Scientist: The target is a deoxyribosyltransferase: MKIFISQPMQNKTDAEILAERERAIKAAKAKWGDDVEALESFFQGAPAEAKPLWFLGESLKVMADAGAVIVCKGWSNARGCKVEIVAAEAYKLPVFFMIGNKVYEFNE

The starting binder is a nanobody, numbered sequentially along its chain: QVQLQESGGGLVQAGGSLRLSCAASGRIDSNGAMGWFRQAPGKEREFVAAVVWLIDRAYYADSVKGRFTISRDNAKNTVFLQMNSLKPEDTAVYYCAGPEASPNDNGGHVFDYWGKGTQVTVSS

Backbone model:
Amino acid sequence: MKIFISQPMQNKTDAEILAERERAIKAAKAKWGDDVEALESFFQGAPAEAKPLWFLGESLKVMADAGAVIVCKGWSNARGCKVEIVAAEAYKLPVFFMIGNKVYEFNE
Amino acid sequence: QVQLQESGGGLVQAGGSLRLSCAASGRIDSNGAMGWFRQAPGKEREFVAAVVWLIDRAYYADSVKGRFTISRDNAKNTVFLQMNSLKPEDTAVYYCAGPEASPNDNGGHVFDYWGKGTQVTVSS
Repeated sequence: MKIFISQPMQNKTDAEILAERERAIKAAKAKWGDDVEALESFFQGAPAEAKPLWFLGESLKVMADAGAVIVCKGWSNARGCKVEIVAAEAYKLPVFFMIGNKVYEFNE
Repeated sequence: QVQLQESGGGLVQAGGSLRLSCAASGRIDSNGAMGWFRQAPGKEREFVAAVVWLIDRAYYADSVKGRFTISRDNAKNTVFLQMNSLKPEDTAVYYCAGPEASPNDNGGHVFDYWGKGTQVTVSS
């Protein structure tokens, strides 16, 4: 199953970003098994002088291939995460939230 | 800037109900979330329920699904936890908080908007 990881990027080192990504992947594998594939959300080869909105646009294109979205801690203060969450909800992608080391699904 | 105050705890018989309230003072972002955690003696604090304003969805721990309902009153800046079919294992101090209860990613920010907690005791 393909997952998209929505995580805050601002004021974070690459190491911090990758560590949170690994926590999310581990939690997803605990829920759905080892055949979980995390879609690439750490872009290389961006145009020179690419602005934050360009990266968000690329993230949304990648998210279109996801079967689930996993939202990492800190999302409520992250502009990009909020846009990704709203897009996922609007297009009926399941949204899961990281709380501690586990993912939580909404229950109607 | 946000201060959280829980109320509604108490002693109740197994099978009974309680309703917890969490009043927030200060600004609550319409894009945020609030939730409930609990801690029994000698155990780690665990997630109970949260509501995410941004998408108007509620989230529950497996151990409380079908028994507990989280809701909010937008006019009063208040979140509620309706606890039905209570069991002795629900005995704990219940904390109102945001879903970012982990200390690992506060970026120099100390909280974690936590209340002081309210005791819920379920007797058999």

Where do they meet?

Colleague: At the target's helical residues W75, K82, I85, V86 and E89, the strand residues F97, I99 and Y104, and nearby loops. These structures and outcomes are all computed, so the binding effects may be mistaken.

Scientist: Each round builds on the best design so far, beginning with I55→V + N104→S. In CDR2, I55 rests against the target's I85, E89 and F97, while N104 in CDR3 grazes its K73.

Colleague: The pair is predicted to be tolerated, without gain, and is not kept. The pose shifts, V55 meets the target's E89 and F106, and S104 has no steady partner. The binder's V110 reaches target W75, perhaps offsetting the lost contacts.

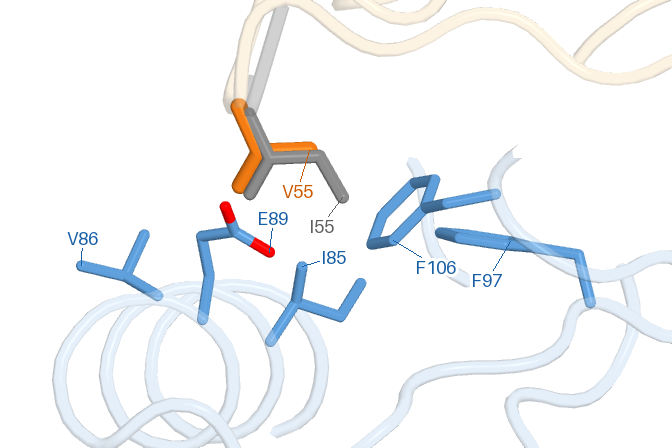
I55→V near target I85, E89, F97 and F106, with the old side chain gray, the new one orange and the target blue. Throughout, dashed lines are the polar contacts of just the one model drawn; only those that persist from model to model count as bonds in the text.

Scientist: What about A58→L + E100→D? The backbone of A58 in CDR2 pairs with that of target N107, and E100 in CDR3 hydrogen-bonds to the backbone of target G74.

Colleague: Predicted affinity holds level, so neither stays. In a shifted pose, L58 loses the pairing, but D100 keeps the G74 bond, suggesting a shorter acid can serve there.

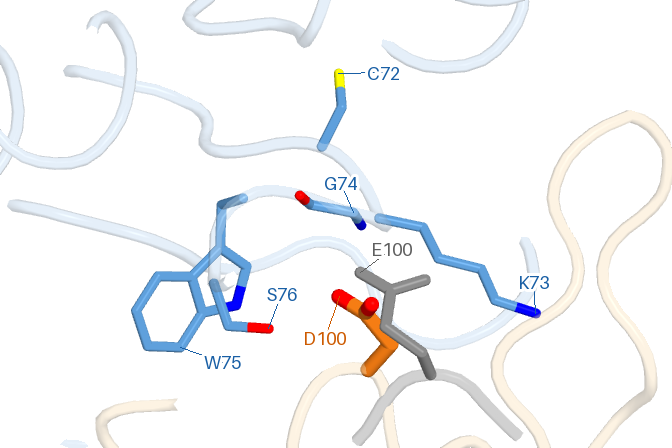
E100→D beside target K73, G74, W75 and S76.

Scientist: Next is G108→P + H109→N, in CDR3. Neither original residue has a steady target contact.

Colleague: That comes out ahead in the prediction, and both carry forward. P108 brushes the target's K73, while the binder's N109 and G107 form backbone hydrogen bonds to it. Proline may stiffen the loop helpfully, though either mutation could be responsible.

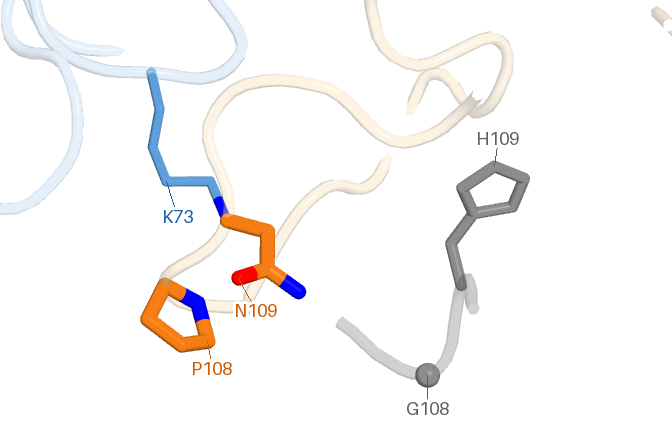
G108→P + H109→N near target K73, with the old binder laid onto the new pose.

Scientist: And R57→H + P108→T? R57 in CDR2 forms salt bridges with the target's E89 and E108 and lies against its F106. P108 has that light touch on target K73.

Colleague: Predicted binding is weaker, so both are dropped. H57 manages a hydrogen bond to E89 but no salt bridge. T108 bonds to the target's G100 and N101, yet the binder's E100 and G107 lose their hydrogen bonds. Losing the positive charge or rearranging CDR3 could explain it.

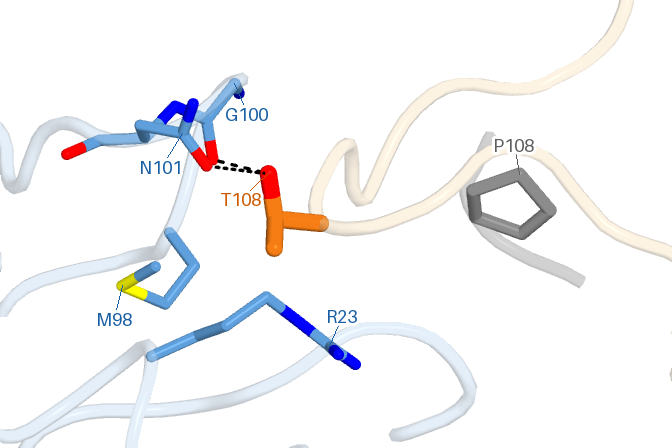
P108→T near target R23, G100 and N101, with the old binder laid onto the new pose.

Scientist: Now N31→D + L54→E. N31 in CDR1 skims the target's W75 and K82, and L54 in CDR2 nestles among its W75, K82, I85 and V86.

Colleague: This is far inferior by the score and is discarded. The model cannot place the binder reliably, so there are no contacts to read. I suspect the cost of putting glutamate in a largely hydrophobic pocket, but this pair cannot establish that.

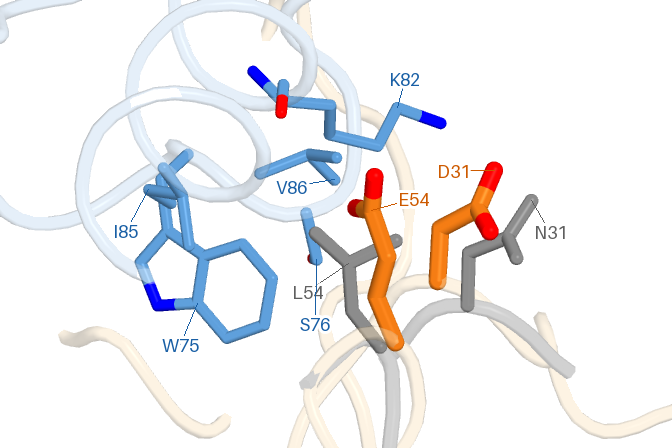
L54→E + N31→D near target W75, K82, I85 and V86, with the variant laid onto the earlier design's pose.

Scientist: How about V52→W + P99→Y? V52 in CDR2 sits against the target's W75 and F97, while P99 in CDR3 has no lasting contact.

Colleague: They are predicted to be severely damaging, and neither is kept. Again no trustworthy pose emerges. Tryptophan may be too bulky where valine fits, or replacing proline may disturb the base of CDR3.

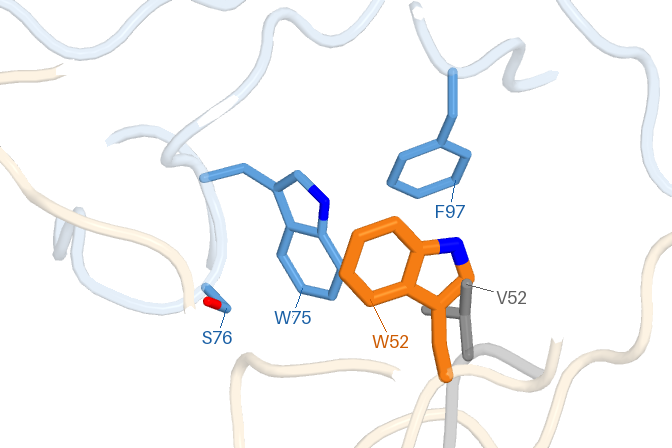
V52→W near target W75, S76 and F97, with the variant laid onto the earlier design's pose.

Scientist: Then D29→Y + V110→M. D29 in CDR1 now just grazes the target's S76 and N77, and V110 in CDR3 contacts its I99.

Colleague: Predicted affinity rises, making this the best design so far. Y29 finds no steady partner, but M110 spans the target's W75, F97 and I99. A longer, flexible hydrophobic side chain plausibly fills that patch better, although the two mutations are not tested apart.

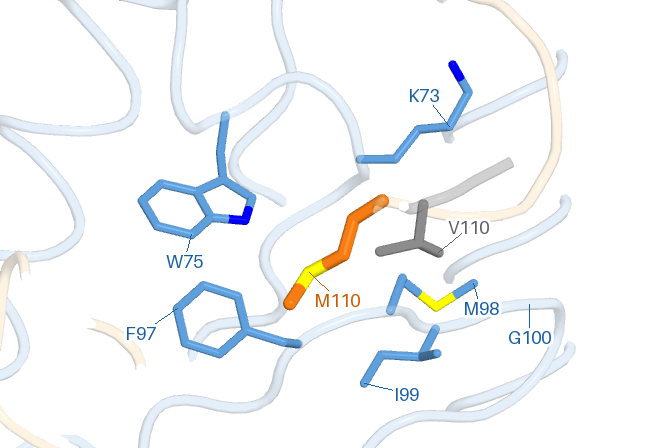
V110→M beside target W75, F97 and I99.

Scientist: What of S30→T + N106→Y? S30 in CDR1 has no steady contact, and N106 in CDR3 hydrogen-bonds to the target's K12 and E16.

Colleague: The prediction is about even, so we leave them. T30 also stays free, and Y106 only brushes target K73. The lost hydrogen bonds seem dispensable, perhaps because water can satisfy those charged partners.

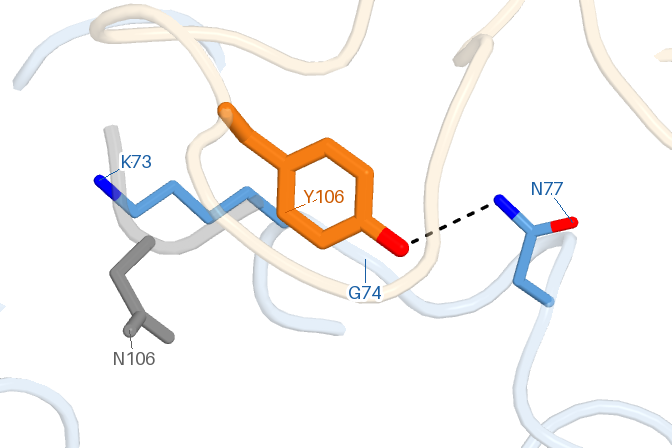
N106→Y near target K73, G74 and N77, with the old binder laid onto the new pose.

Scientist: N31→D returns, as N31→D + P103→N. N31 lightly touches the target's W75 and S76, and P103 in CDR3 leans on its N77.

Colleague: This pair is superior by the score and is adopted. D31 makes a salt bridge with target K82, N103 has no steady contact, and the binder's D105 gains a salt bridge with target K12. Matching acids to lysines probably helps. It also points to L54→E as the likelier problem in the earlier pairing.

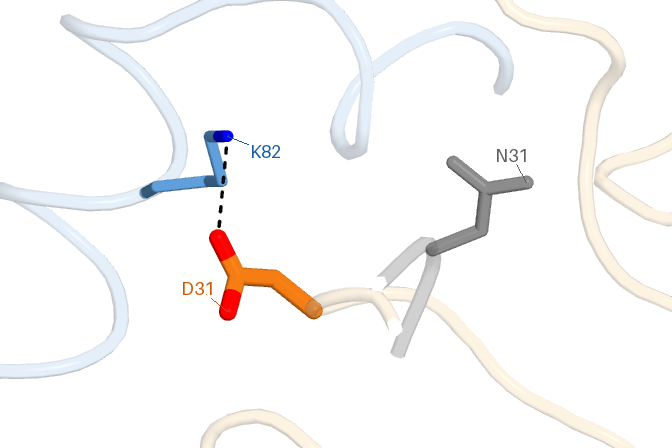
N31→D beside target K82, with the old binder laid onto the new pose.

Scientist: Next, A33→L + N104→T. A33 in CDR1 is just within reach of target W75, and N104 of target N77.

Colleague: The variant falls far behind in the prediction and is set aside. L33 does contact the target's W75 and I99, while T104 has no steady partner. But the binder's A58 and Y59 lose their hydrogen bonds to the target backbone, and its D105 swaps target K12 for K73. The larger leucine may push CDR2 out of position.

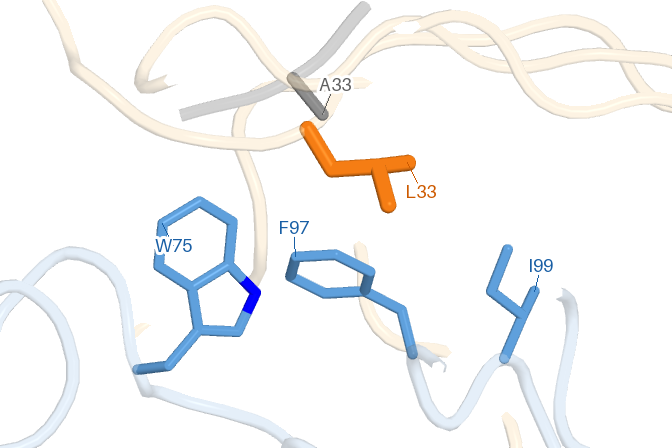
A33→L beside target W75, F97 and I99.

Scientist: And Y29→N + G107→S? Y29 has no steady partner, while G107 makes a backbone hydrogen bond to target K73.

Colleague: They are predicted to be advantageous, and both stay. N29 hydrogen-bonds to target S76, including its backbone, whereas S107 only skims K73. The binder's Y60 also pairs with the backbone of target E105. A small amide seems suited to the polar rim around S76, though it shares the credit.

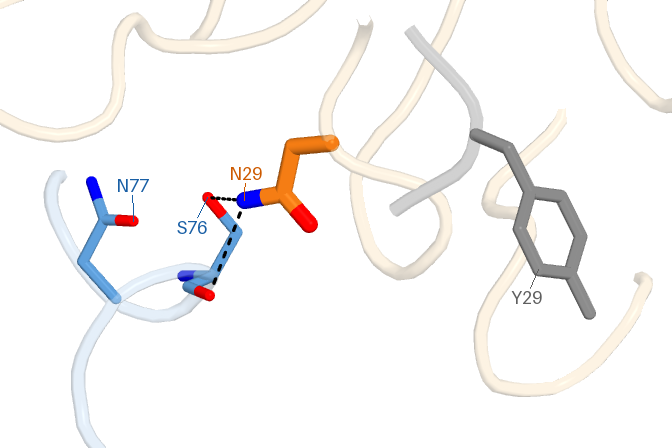
Y29→N near target S76 and N77, with the old binder laid onto the new pose.

Scientist: Now D31→R + G32→T in CDR1. D31 holds the salt bridge to target K82, and G32 grazes the target's W75 and S76.

Colleague: Predicted affinity falls sharply, so neither is retained. Both new residues make only glancing contacts, the salt bridge disappears, and the binder's N29 loses a bond to S76. Arginine probably repels K82, and threonine may strain a loop that favors glycine.

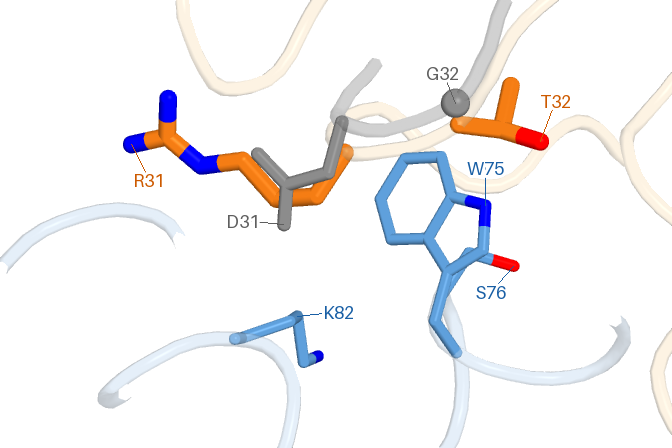
D31→R + G32→T near target W75, S76 and K82.

Scientist: What about Y59→T + N104→S? Y59 in CDR2 lies against the target's V95, F97 and F106 and bonds to the V95 backbone. N104 brushes target N77.

Colleague: Predicted binding is stronger, and this becomes the best design so far. T59 contacts the target's Y104 and F106 and bonds to its E105 backbone. The binder's A50 and V52 now reach F106 too, so removing the ring may let that phenylalanine settle against CDR2. S104 has no steady contact and was part of an earlier neutral pair, making T59 the likelier contributor.

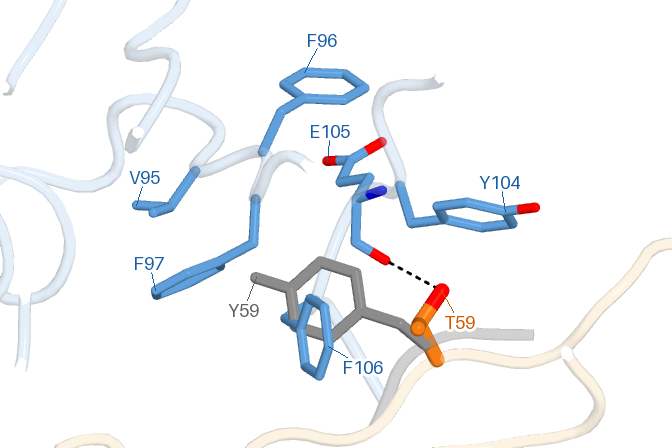
Y59→T near target F97, Y104, E105 and F106.

Scientist: Then S102→I + P108→Y in CDR3. S102 is at the fringe of target N77, and P108 of the target's K73 and G100.

Colleague: They are level by the score and are not carried forward. Both larger side chains remain peripheral. The binder's N103 and S104 gain backbone bonds to N77 as its S107 loses one to K73, apparently an even trade.

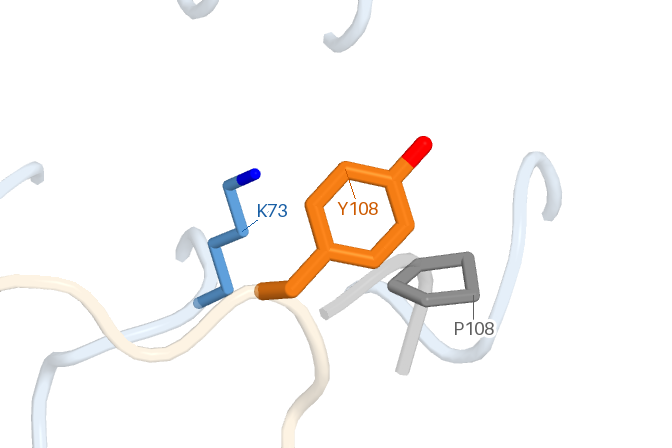
P108→Y near target K73, with the old binder laid onto the new pose.

Scientist: How about L54→G + S102→T? L54 still sits among the target's W75, K82, I85 and V86, with S102 skimming its N77.

Colleague: Predicted binding is much weaker, so both go. T102 touches as lightly as before, but G54 has no steady contact, and the binder's F37, V52 and I55 lose hydrophobic contacts too. Together with the glutamate result, this suggests that leucine anchors the interface.

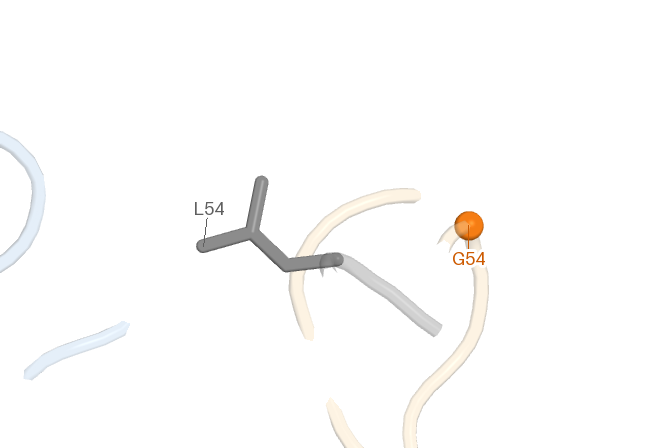
L54→G, with the old binder laid onto the new pose and no target residue close enough to draw.

Scientist: Next is G32→W + F111→D. G32 grazes the target's W75 and S76, and F111 in CDR3 rests on its I99.

Colleague: That is predicted to be heavily damaging and is dropped. W32 scarcely meets W75, D111 has no steady partner, and the binder's N29, A101 and M110 lose contacts. Aspartate is a poor match for isoleucine, and tryptophan may distort CDR1, so either could be at fault.

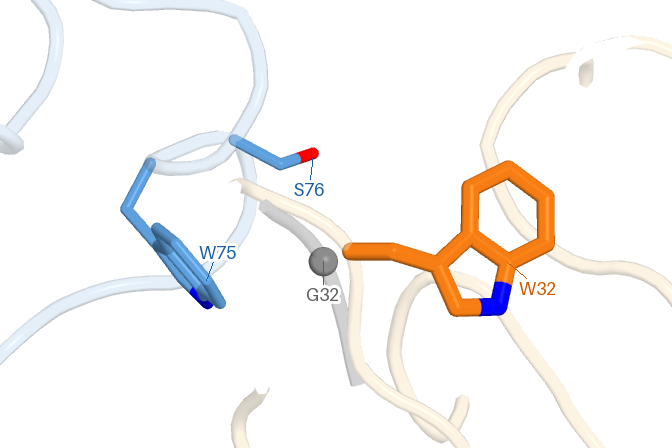
G32→W near target W75 and S76.

Scientist: And D56→Y + A58→V in CDR2? D56 brushes target E108, while A58 pairs with the backbone of the target's N107 and E108.

Colleague: Predicted affinity is essentially unchanged, so neither is adopted. Y56 stays marginal, and V58 keeps the backbone bond to E108. Such bonds need no particular side chain, which may explain the tolerance.

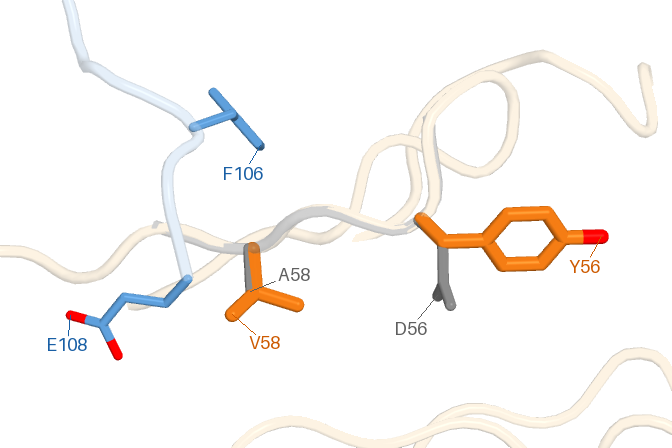
A58→V + D56→Y near target F106 and E108.

Scientist: Which design is best overall?

Colleague: The one from the Y59→T + N104→S round, far superior to the start by the score and with a confidently predicted interface. It carries D29→N + N31→D + Y59→T + P103→N + N104→S + G107→S + G108→P + H109→N + V110→M.

Its sequence is: QVQLQESGGGLVQAGGSLRLSCAASGRINSDGAMGWFRQAPGKEREFVAAVVWLIDRATYADSVKGRFTISRDNAKNTVFLQMNSLKPEDTAVYYCAGPEASNSDNSPNMFDYWGKGTQVTVSS

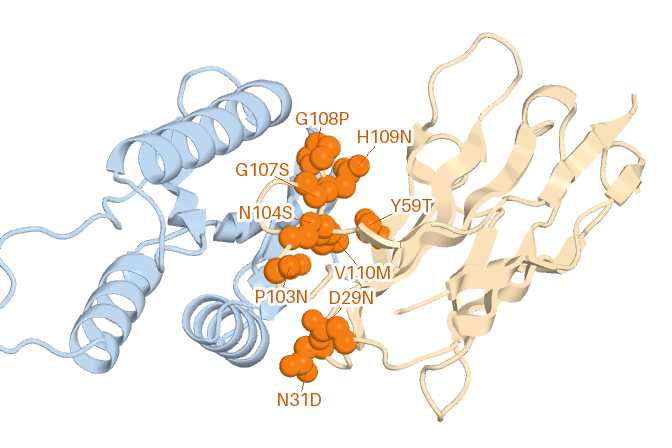
The final complex, with the target pale blue, the binder pale orange and side chains that differ from the start as orange spheres.

Scientist: So what does this target want from a binder?

Colleague: The predictions favor a snug hydrophobic core. The binder's L54 fills the pocket at target W75, I85 and V86, while its V52, I55, M110, F111 and framework F37 and F47 cover the surface around target F97 and I99. A small threonine at binder position 59 appears to make room for target F106.

Around that core, they favor complementary polar groups: binder D31 facing target K82, binder R57 facing target E89, and binder N29 bonding to target S76. Backbone hydrogen bonds involving binder A58 and CDR3 secure the edges.

With the caution that all the mutations come in pairs, the predictions argue against extra bulk at binder positions 32, 33 and 52, an acid at 54 or 111, glycine at 54, and a positive charge at 31.